# Reshaping a nanobody against a molybdopterin synthase subunit

The starting design was a 117-residue nanobody modelled against the strands and C-terminal tail of molybdenum cofactor biosynthesis protein D, the small subunit of molybdopterin converting factor, from Synechococcales.

Target sequence: MLRVLLFASLRERAGWEERTLPLPSESPTARQVWEGLHLGPLLGISIAVNQQLVDADQRLKAGDELAFLPPFTGG

Starting nanobody: EVQLVESGGGLVQPGRSLTLSCAASGFTISDTLNGWYRQAPGKQRELVAAIDDSRTFYADSVKGRFTISRDNAKNSIYLQMNSLRPEDTALYYCAAKDYTSPGKGYWGQGTQVTVSS

Here is the predicted structure of the unmutated complex.
Amino acid sequence: MLRVLLFASLRERAGWEERTLPLPSESPTARQVWEGLHLGPLLGISIAVNQQLVDADQRLKAGDELAFLPPFTGG
Amino acid sequence: EVQLVESGGGLVQPGRSLTLSCAASGFTISDTLNGWYRQAPGKQRELVAAIDDSRTFYADSVKGRFTISRDNAKNSIYLQMNSLRPEDTALYYCAAKDYTSPGKGYWGQGTQVTVSS
């Protein structure tokens, strides 16, 4: 199971801020998890696993905390 | 008017420490996601640390050496930088993003950190 966290404006876009989700595969990437959330393109999104910023190709395992942060630009 | 003003940059030797400060005015930092970005010459701006009420986040290159914090009473965000290395040389920006949709982002002007022998 993954703990998936959404921050700032991503919470309003999704309508939730935290969910526990099953892994979509044995070793999914953060990109693959994001795509399964159907929240739009990953462009500009910052990603953290266990509070460490990572790229979208970071592999995940059971028990990981996966956070998505919006870009600080925009309005 | 909203403003973020960074200070505390400078020229330091490798292995030394600096504390960056970011004073916010015109909004309340506790209602935002806050971060520190840096940009070295010829490189893209990168997020090195972020904080909200519940979590801190760090880039791998700075984890264990940098600490982000904030002081809500002073409406200020800090970056404690320990064990500085030449590759930490960059212009450091404070940033904030409010939680509304589409969410407003705010940036400071930056403070220069140079780590050199």

All structures and effects on binding were computed, not measured. Residues are numbered sequentially along each chain, without an antibody numbering scheme.

The nanobody's CDR2 lay across the target's strands, with F57 nestled among target F7, A48, Q51, L53, A67 and L69. In the tail, target F72 was surrounded by binder L33, Y37, L47, A95, K97 and W107, while CDR3 also reached target A8 and E12. Each variant was built on the best design so far and compared with it.

## The strand face and the surroundings of target F72

R55G removed a CDR2 arginine that rested against target F7 and Q51 and formed a salt bridge with target E65, though it also sat near the like charge of target R3. The variant came out far behind in the prediction and was dropped. It could not be placed reliably on the target, so its contacts were unknown. Glycine may have cost both side-chain packing and loop rigidity.

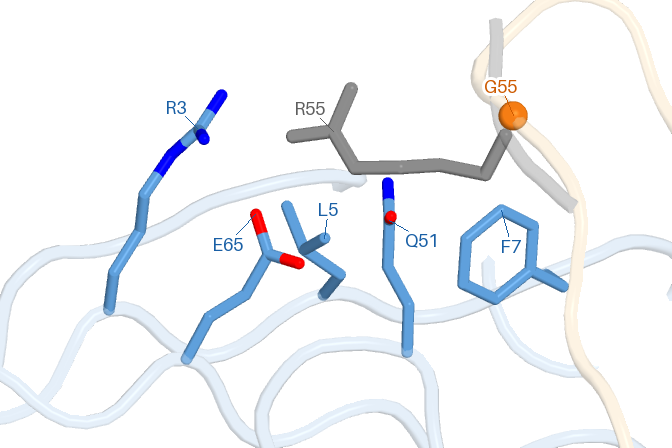
R55G, with the old side chain in gray, the new residue in orange, and target R3, L5, F7, Q51 and E65 in blue. Throughout, dashed lines are the polar contacts of just the one model drawn; the text goes by what most predictions agree on, which may be fewer bonds.

R55Y+K97R changed the same arginine along with a CDR3 lysine that lay against target P70 and F72 and hydrogen-bonded to the backbone of P71 and T73. This pair came out ahead and became the best design so far. Binder Y55 covered target L5 and F7 and hydrogen-bonded to R3. Binder R97 kept the lysine's contacts except the bond to target T73, and added one to target S9. Relief of charge repulsion and the longer reach of arginine could both have helped, but their effects were not separated.

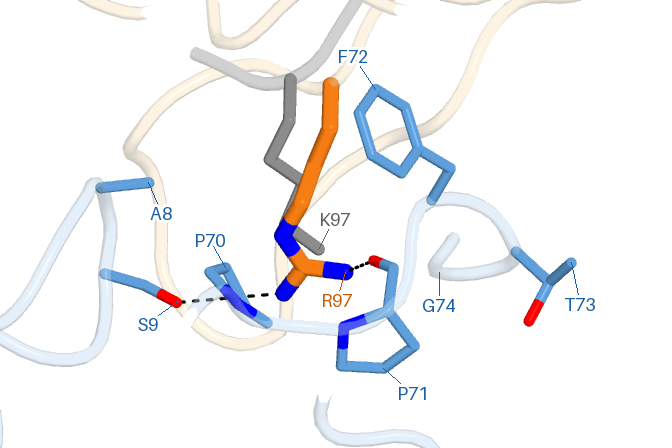
K97R beside target S9, P70, P71, F72 and T73.

In G35Y+R97E, a CDR1 glycine that only grazed target F72 gained a ring, and the arginine bonded to target S9 and P71 became an acid. The prediction put the variant about level, and it was not kept. Binder Y35 and E97 both touched target F72, but the arginine's hydrogen bonds were gone, as was the contact of binder L33 with that ring. New packing may have offset those losses.

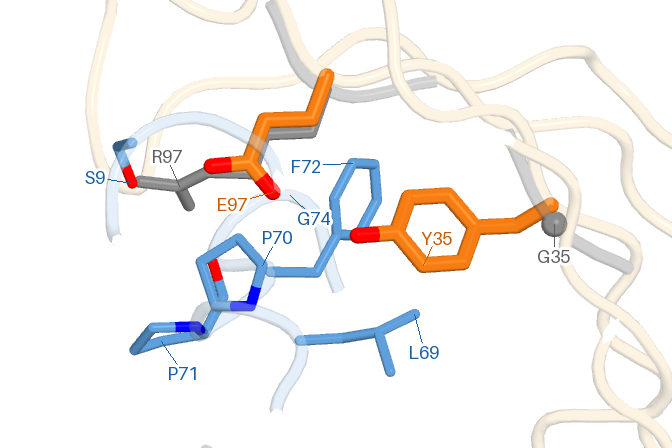
G35Y+R97E near target S9, L69, P70, P71 and F72.

A95L enlarged a binder alanine that already touched target F72. The result was essentially a tie, so alanine stayed. Leucine met the same ring while binder W107 lost contact with it, suggesting that one hydrophobic contact had simply replaced another.

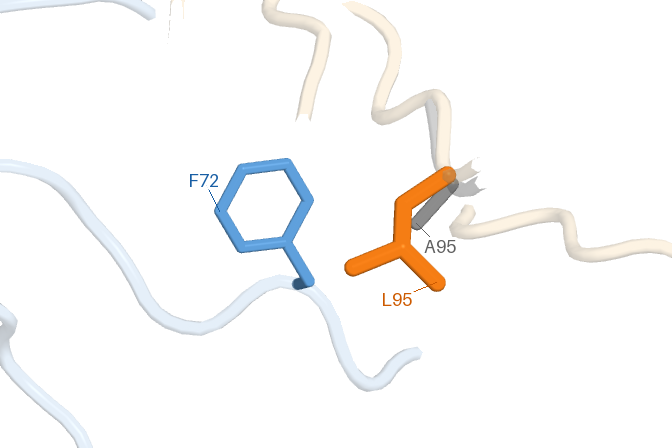
A95L next to target F72.

Y55L+G103V replaced the binder tyrosine contacting target R3, L5 and F7, together with a CDR3 glycine that brushed target G74. The pair fell far behind in the prediction. Binder L55 retained only target F7, and V103 found no lasting partner. Leucine probably covered this face less well than a broad ring, although valine could also have strained CDR3.

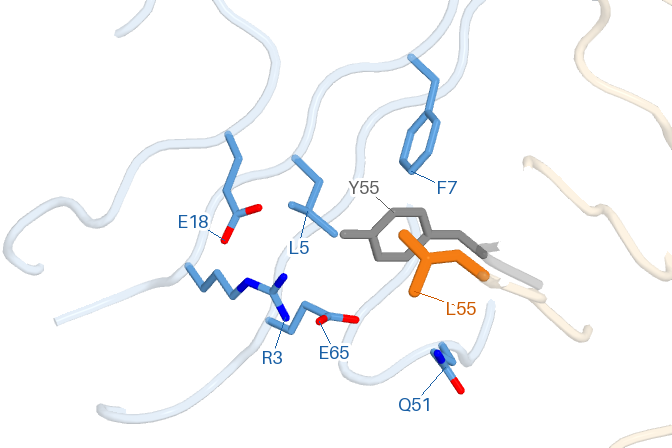
Y55L facing target R3, L5, F7 and Q51.

## CDR3 between the target's helix and tail

I29V+K104R made conservative changes to binder I29, which had no persistent target contact, and K104, which lightly touched target G74 and G75. The variant came out neither ahead nor behind and was set aside. Valine remained out of contact and arginine only skimmed target G74, consistent with both positions being peripheral.

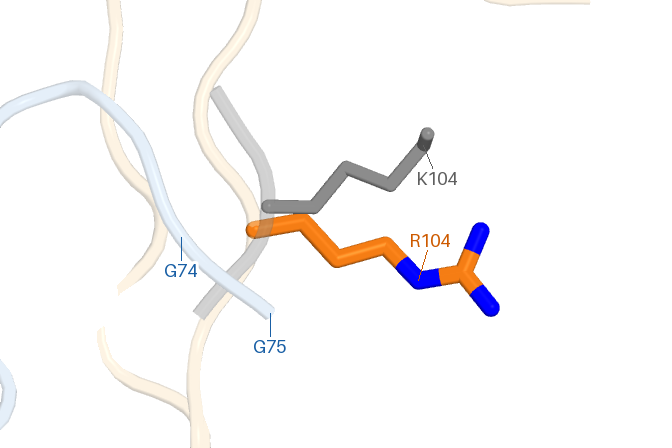
K104R near target G74 and G75.

Y99H put a smaller ring in place of the CDR3 tyrosine resting on target A8. It came out ahead in the prediction and was carried forward. Histidine kept that contact, and its backbone now hydrogen-bonded to the backbone of target S9. The smaller side chain probably let the loop settle into a better position, showing how a mutation can act through the main chain.

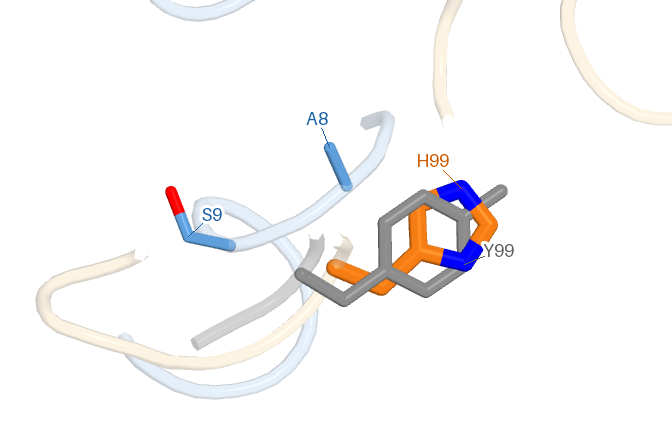
Y99H alongside target A8 and S9.

A50M+T100D+G105S altered three binder residues with only glancing contacts: A50 with target L69, T100 with target S9 and E12, and G105 with target F72 and G74. The prediction placed this variant far ahead, and all three mutations joined the best design so far.

Binder M50 reached target L69 and F72, while S105 lay against target F72 and T73 and hydrogen-bonded to both the backbone and side chain of T73. Binder W107 gained a bond to the same backbone, and binder S101 one to target E12. There were apparent costs too: binder D100 sat near the like charge of target E12, and binder Y55 and D53 lost their links to target R3 and R11, respectively. Filling hydrophobic space and securing the tail plausibly outweighed these, though no single mutation could be credited.

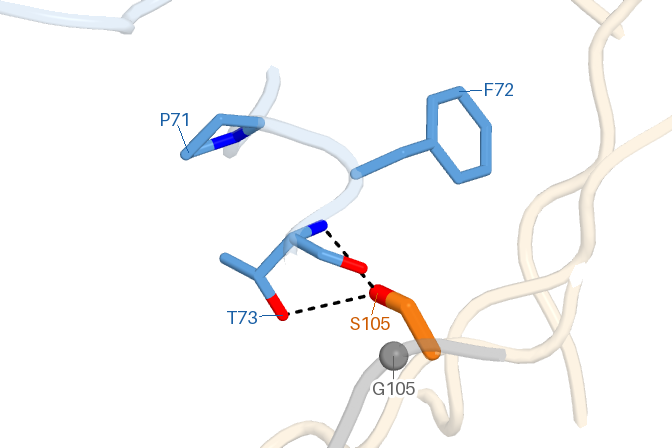
G105S against target P71, F72 and T73.

## CDR2 packing and the contacts at target T73

D52V+F57L+A96I changed binder D52, which touched target F7; F57, which spanned the patch from target F7 to L69; and A96, which hardly reached target F72. Together they came out far behind. Binder V52 and I96 made much the same contacts as their predecessors, but L57 lost target F7 and A67. Reduced coverage of the hydrophobic patch was a likely cause, although the other mutations may have contributed.

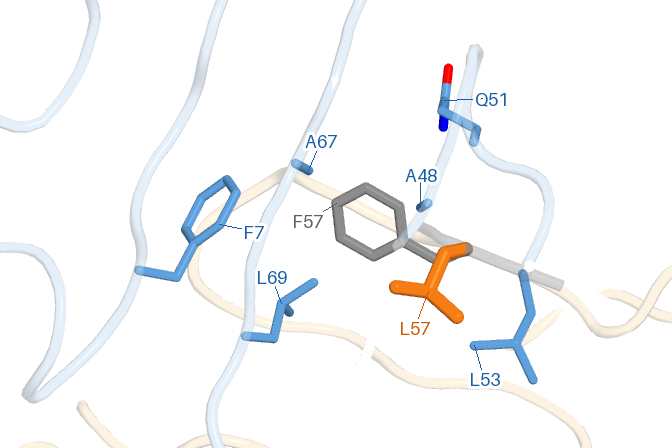
F57L among target F7, A48, Q51, L53, A67 and L69.

S105M exchanged the binder serine that touched target F72 and hydrogen-bonded to T73. This single mutation landed far behind in the prediction. Methionine still met target F72 but made no bonds to T73, and binder W107 lost its hold on both residues. The site appeared to suit a small hydroxyl-bearing side chain much better than a long hydrophobic one.

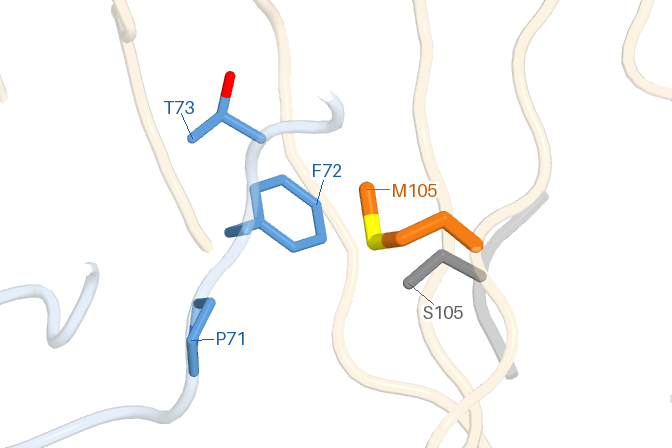
S105M beside target P71, F72 and T73.

D52G+Y55T shortened two CDR2 side chains that lay on target F7, the tyrosine also covering target L5. The variant trailed far behind the best design so far. Binder G52 scarcely reached target F7, and T55 contacted target Q51 instead. Uncovering target L5 and F7 probably cost more than a regained salt bridge between binder D53 and target R11 could repay.

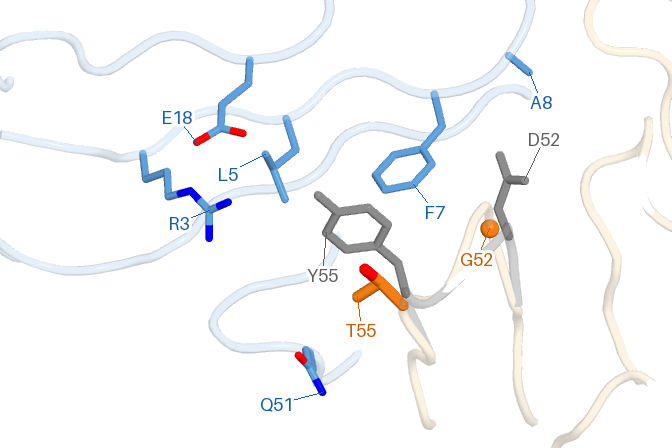
D52G+Y55T near target L5, F7, A8 and Q51.

Y58H+S105V replaced binder Y58, whose backbone paired with target Q51 and L53, and the serine bonded to target T73. In the prediction, the pair came out behind. Binder H58 preserved the backbone pairing, whereas V105 kept only target F72, and several hydrogen bonds elsewhere disappeared, including that from binder R97 to target S9. As with methionine, the missing hydroxyl at binder position 105 offered a plausible explanation.

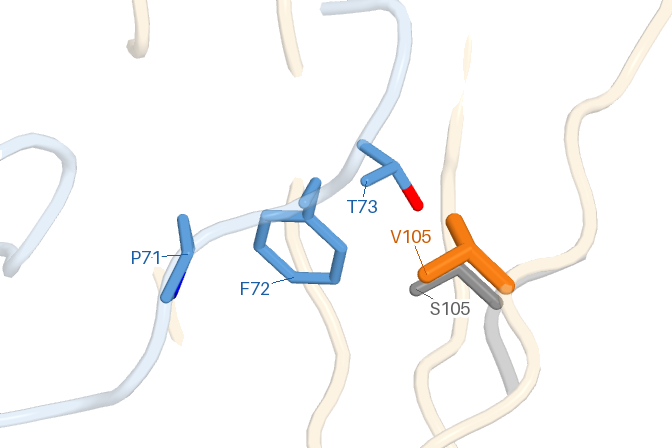
S105V with target P71, F72 and T73.

## Around target S9, P70 and the neighbouring strands

T56N+R97F changed binder T56, which hydrogen-bonded to target Q51 through both backbone and side chain, and R97, which linked target S9 to P70, P71 and F72. The variant came out far behind, and no dependable arrangement of the complex emerged. Phenylalanine could not have supplied arginine's side-chain hydrogen bonds, but without contacts to inspect, the cause remained uncertain.

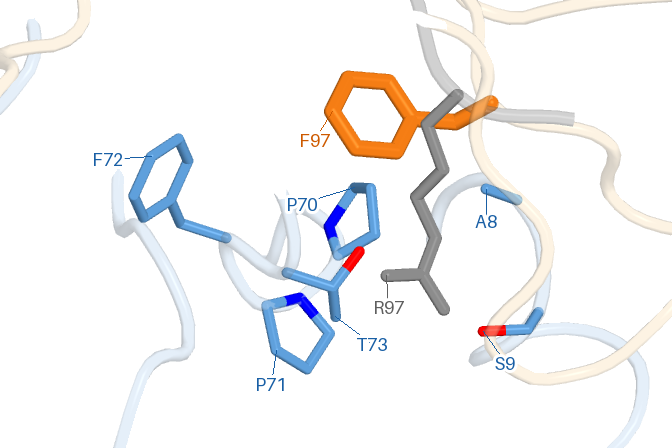
R97F near target S9, P70, P71 and F72.

T32S+Y55R+R97K combined a change at binder T32, which had no stable target contact, with reversions of the tyrosine on target L5 and F7 and the arginine bonded to target S9 and P71. The prediction left it far behind. Binder R55 recovered its salt bridge with target E65 but lost L5 and again approached the positive R3. Binder K97 packed without hydrogen bonds, and H99 lost its backbone bond to target S9. The reversions seemed the likelier cause, in keeping with the earlier gain from the opposite pair.

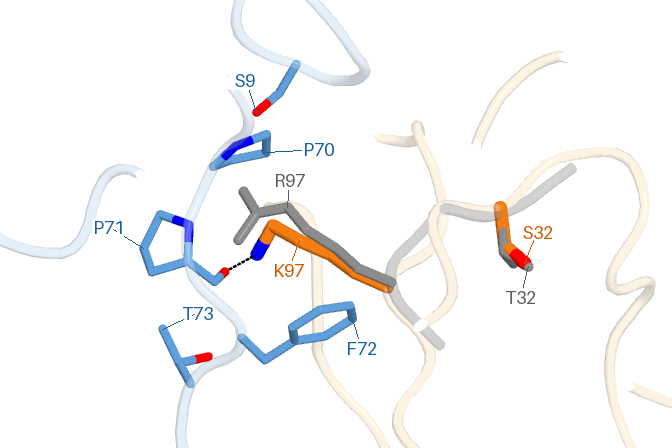
T32S+R97K with target S9, P70, P71, F72 and T73.

N34R introduced a long, charged side chain at a CDR1 position in marginal contact with target F72. It came out far behind in the prediction. Arginine touched that ring just as faintly, so its direct contacts did not explain the result. Binder H99 and S101 lost hydrogen bonds to target S9 and E12, hinting at an indirect disturbance of CDR3.

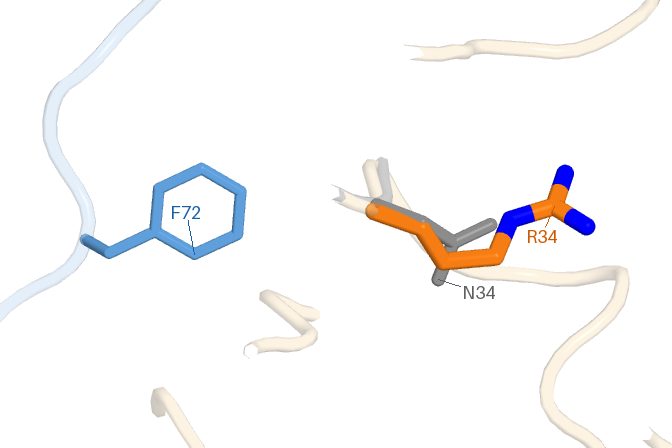
N34R near target F72.

Y55M+A96M+H99F replaced the binder tyrosine on target L5 and F7, the alanine at the edge of target F72, and the histidine contacting target A8 and S9. This combination fell far behind. Binder M55 still reached target L5 and F7 and added Q51, while M96 remained marginal. Binder F99 kept target A8 but, like the original tyrosine, lacked the backbone bond to S9. That loss may have mattered, as may the absence of a ring at binder position 55.

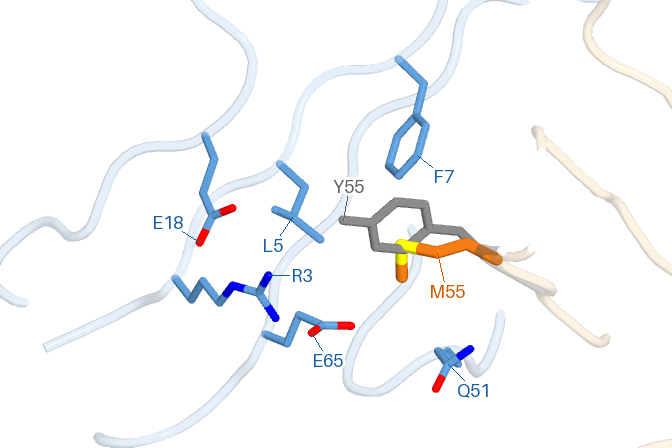
Y55M facing target R3, L5, F7 and Q51.

## The interface as a whole

The best design overall carried A50M+R55Y+K97R+Y99H+T100D+G105S. It came out far ahead of the starting nanobody in the prediction, with a confidently modelled interface.

Final nanobody: EVQLVESGGGLVQPGRSLTLSCAASGFTISDTLNGWYRQAPGKQRELVAMIDDSYTFYADSVKGRFTISRDNAKNSIYLQMNSLRPEDTALYYCAARDHDSPGKSYWGQGTQVTVSS

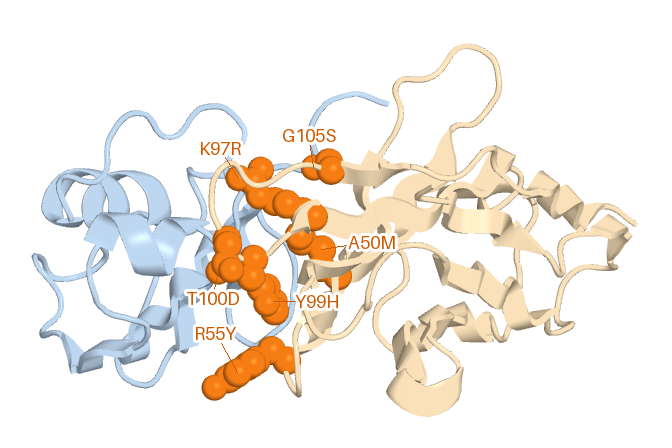
The final complex, with the target in pale blue, the binder in pale orange and the side chains that differ from the start as orange spheres.

On the target's strands, the predictions favored broad aromatic coverage: binder F57 on the central hydrophobic patch and Y55 over target L5 and F7, beside the backbone pairing of binder Y58. Around target F72 they favored a hydrophobic enclosure of binder L33, Y37, M50, A95 and W107, with no evident benefit from more bulk at position 95.

In CDR3, they favored well-placed polar residues: histidine at 99 with its backbone bond to target S9, and serine at 105 with its bonds to target T73. Arginine at binder position 97 linked the target's helix and tail, although the level result with G35Y+R97E suggested that its charge was not indispensable.

The predictions argued against glycine at binder position 55, arginine at 34 and hydrophobic replacements at 105. Less certainly, because the mutations came in combinations, they also disfavored other non-aromatic residues at 55, leucine at 57 and phenylalanine at 97 or 99.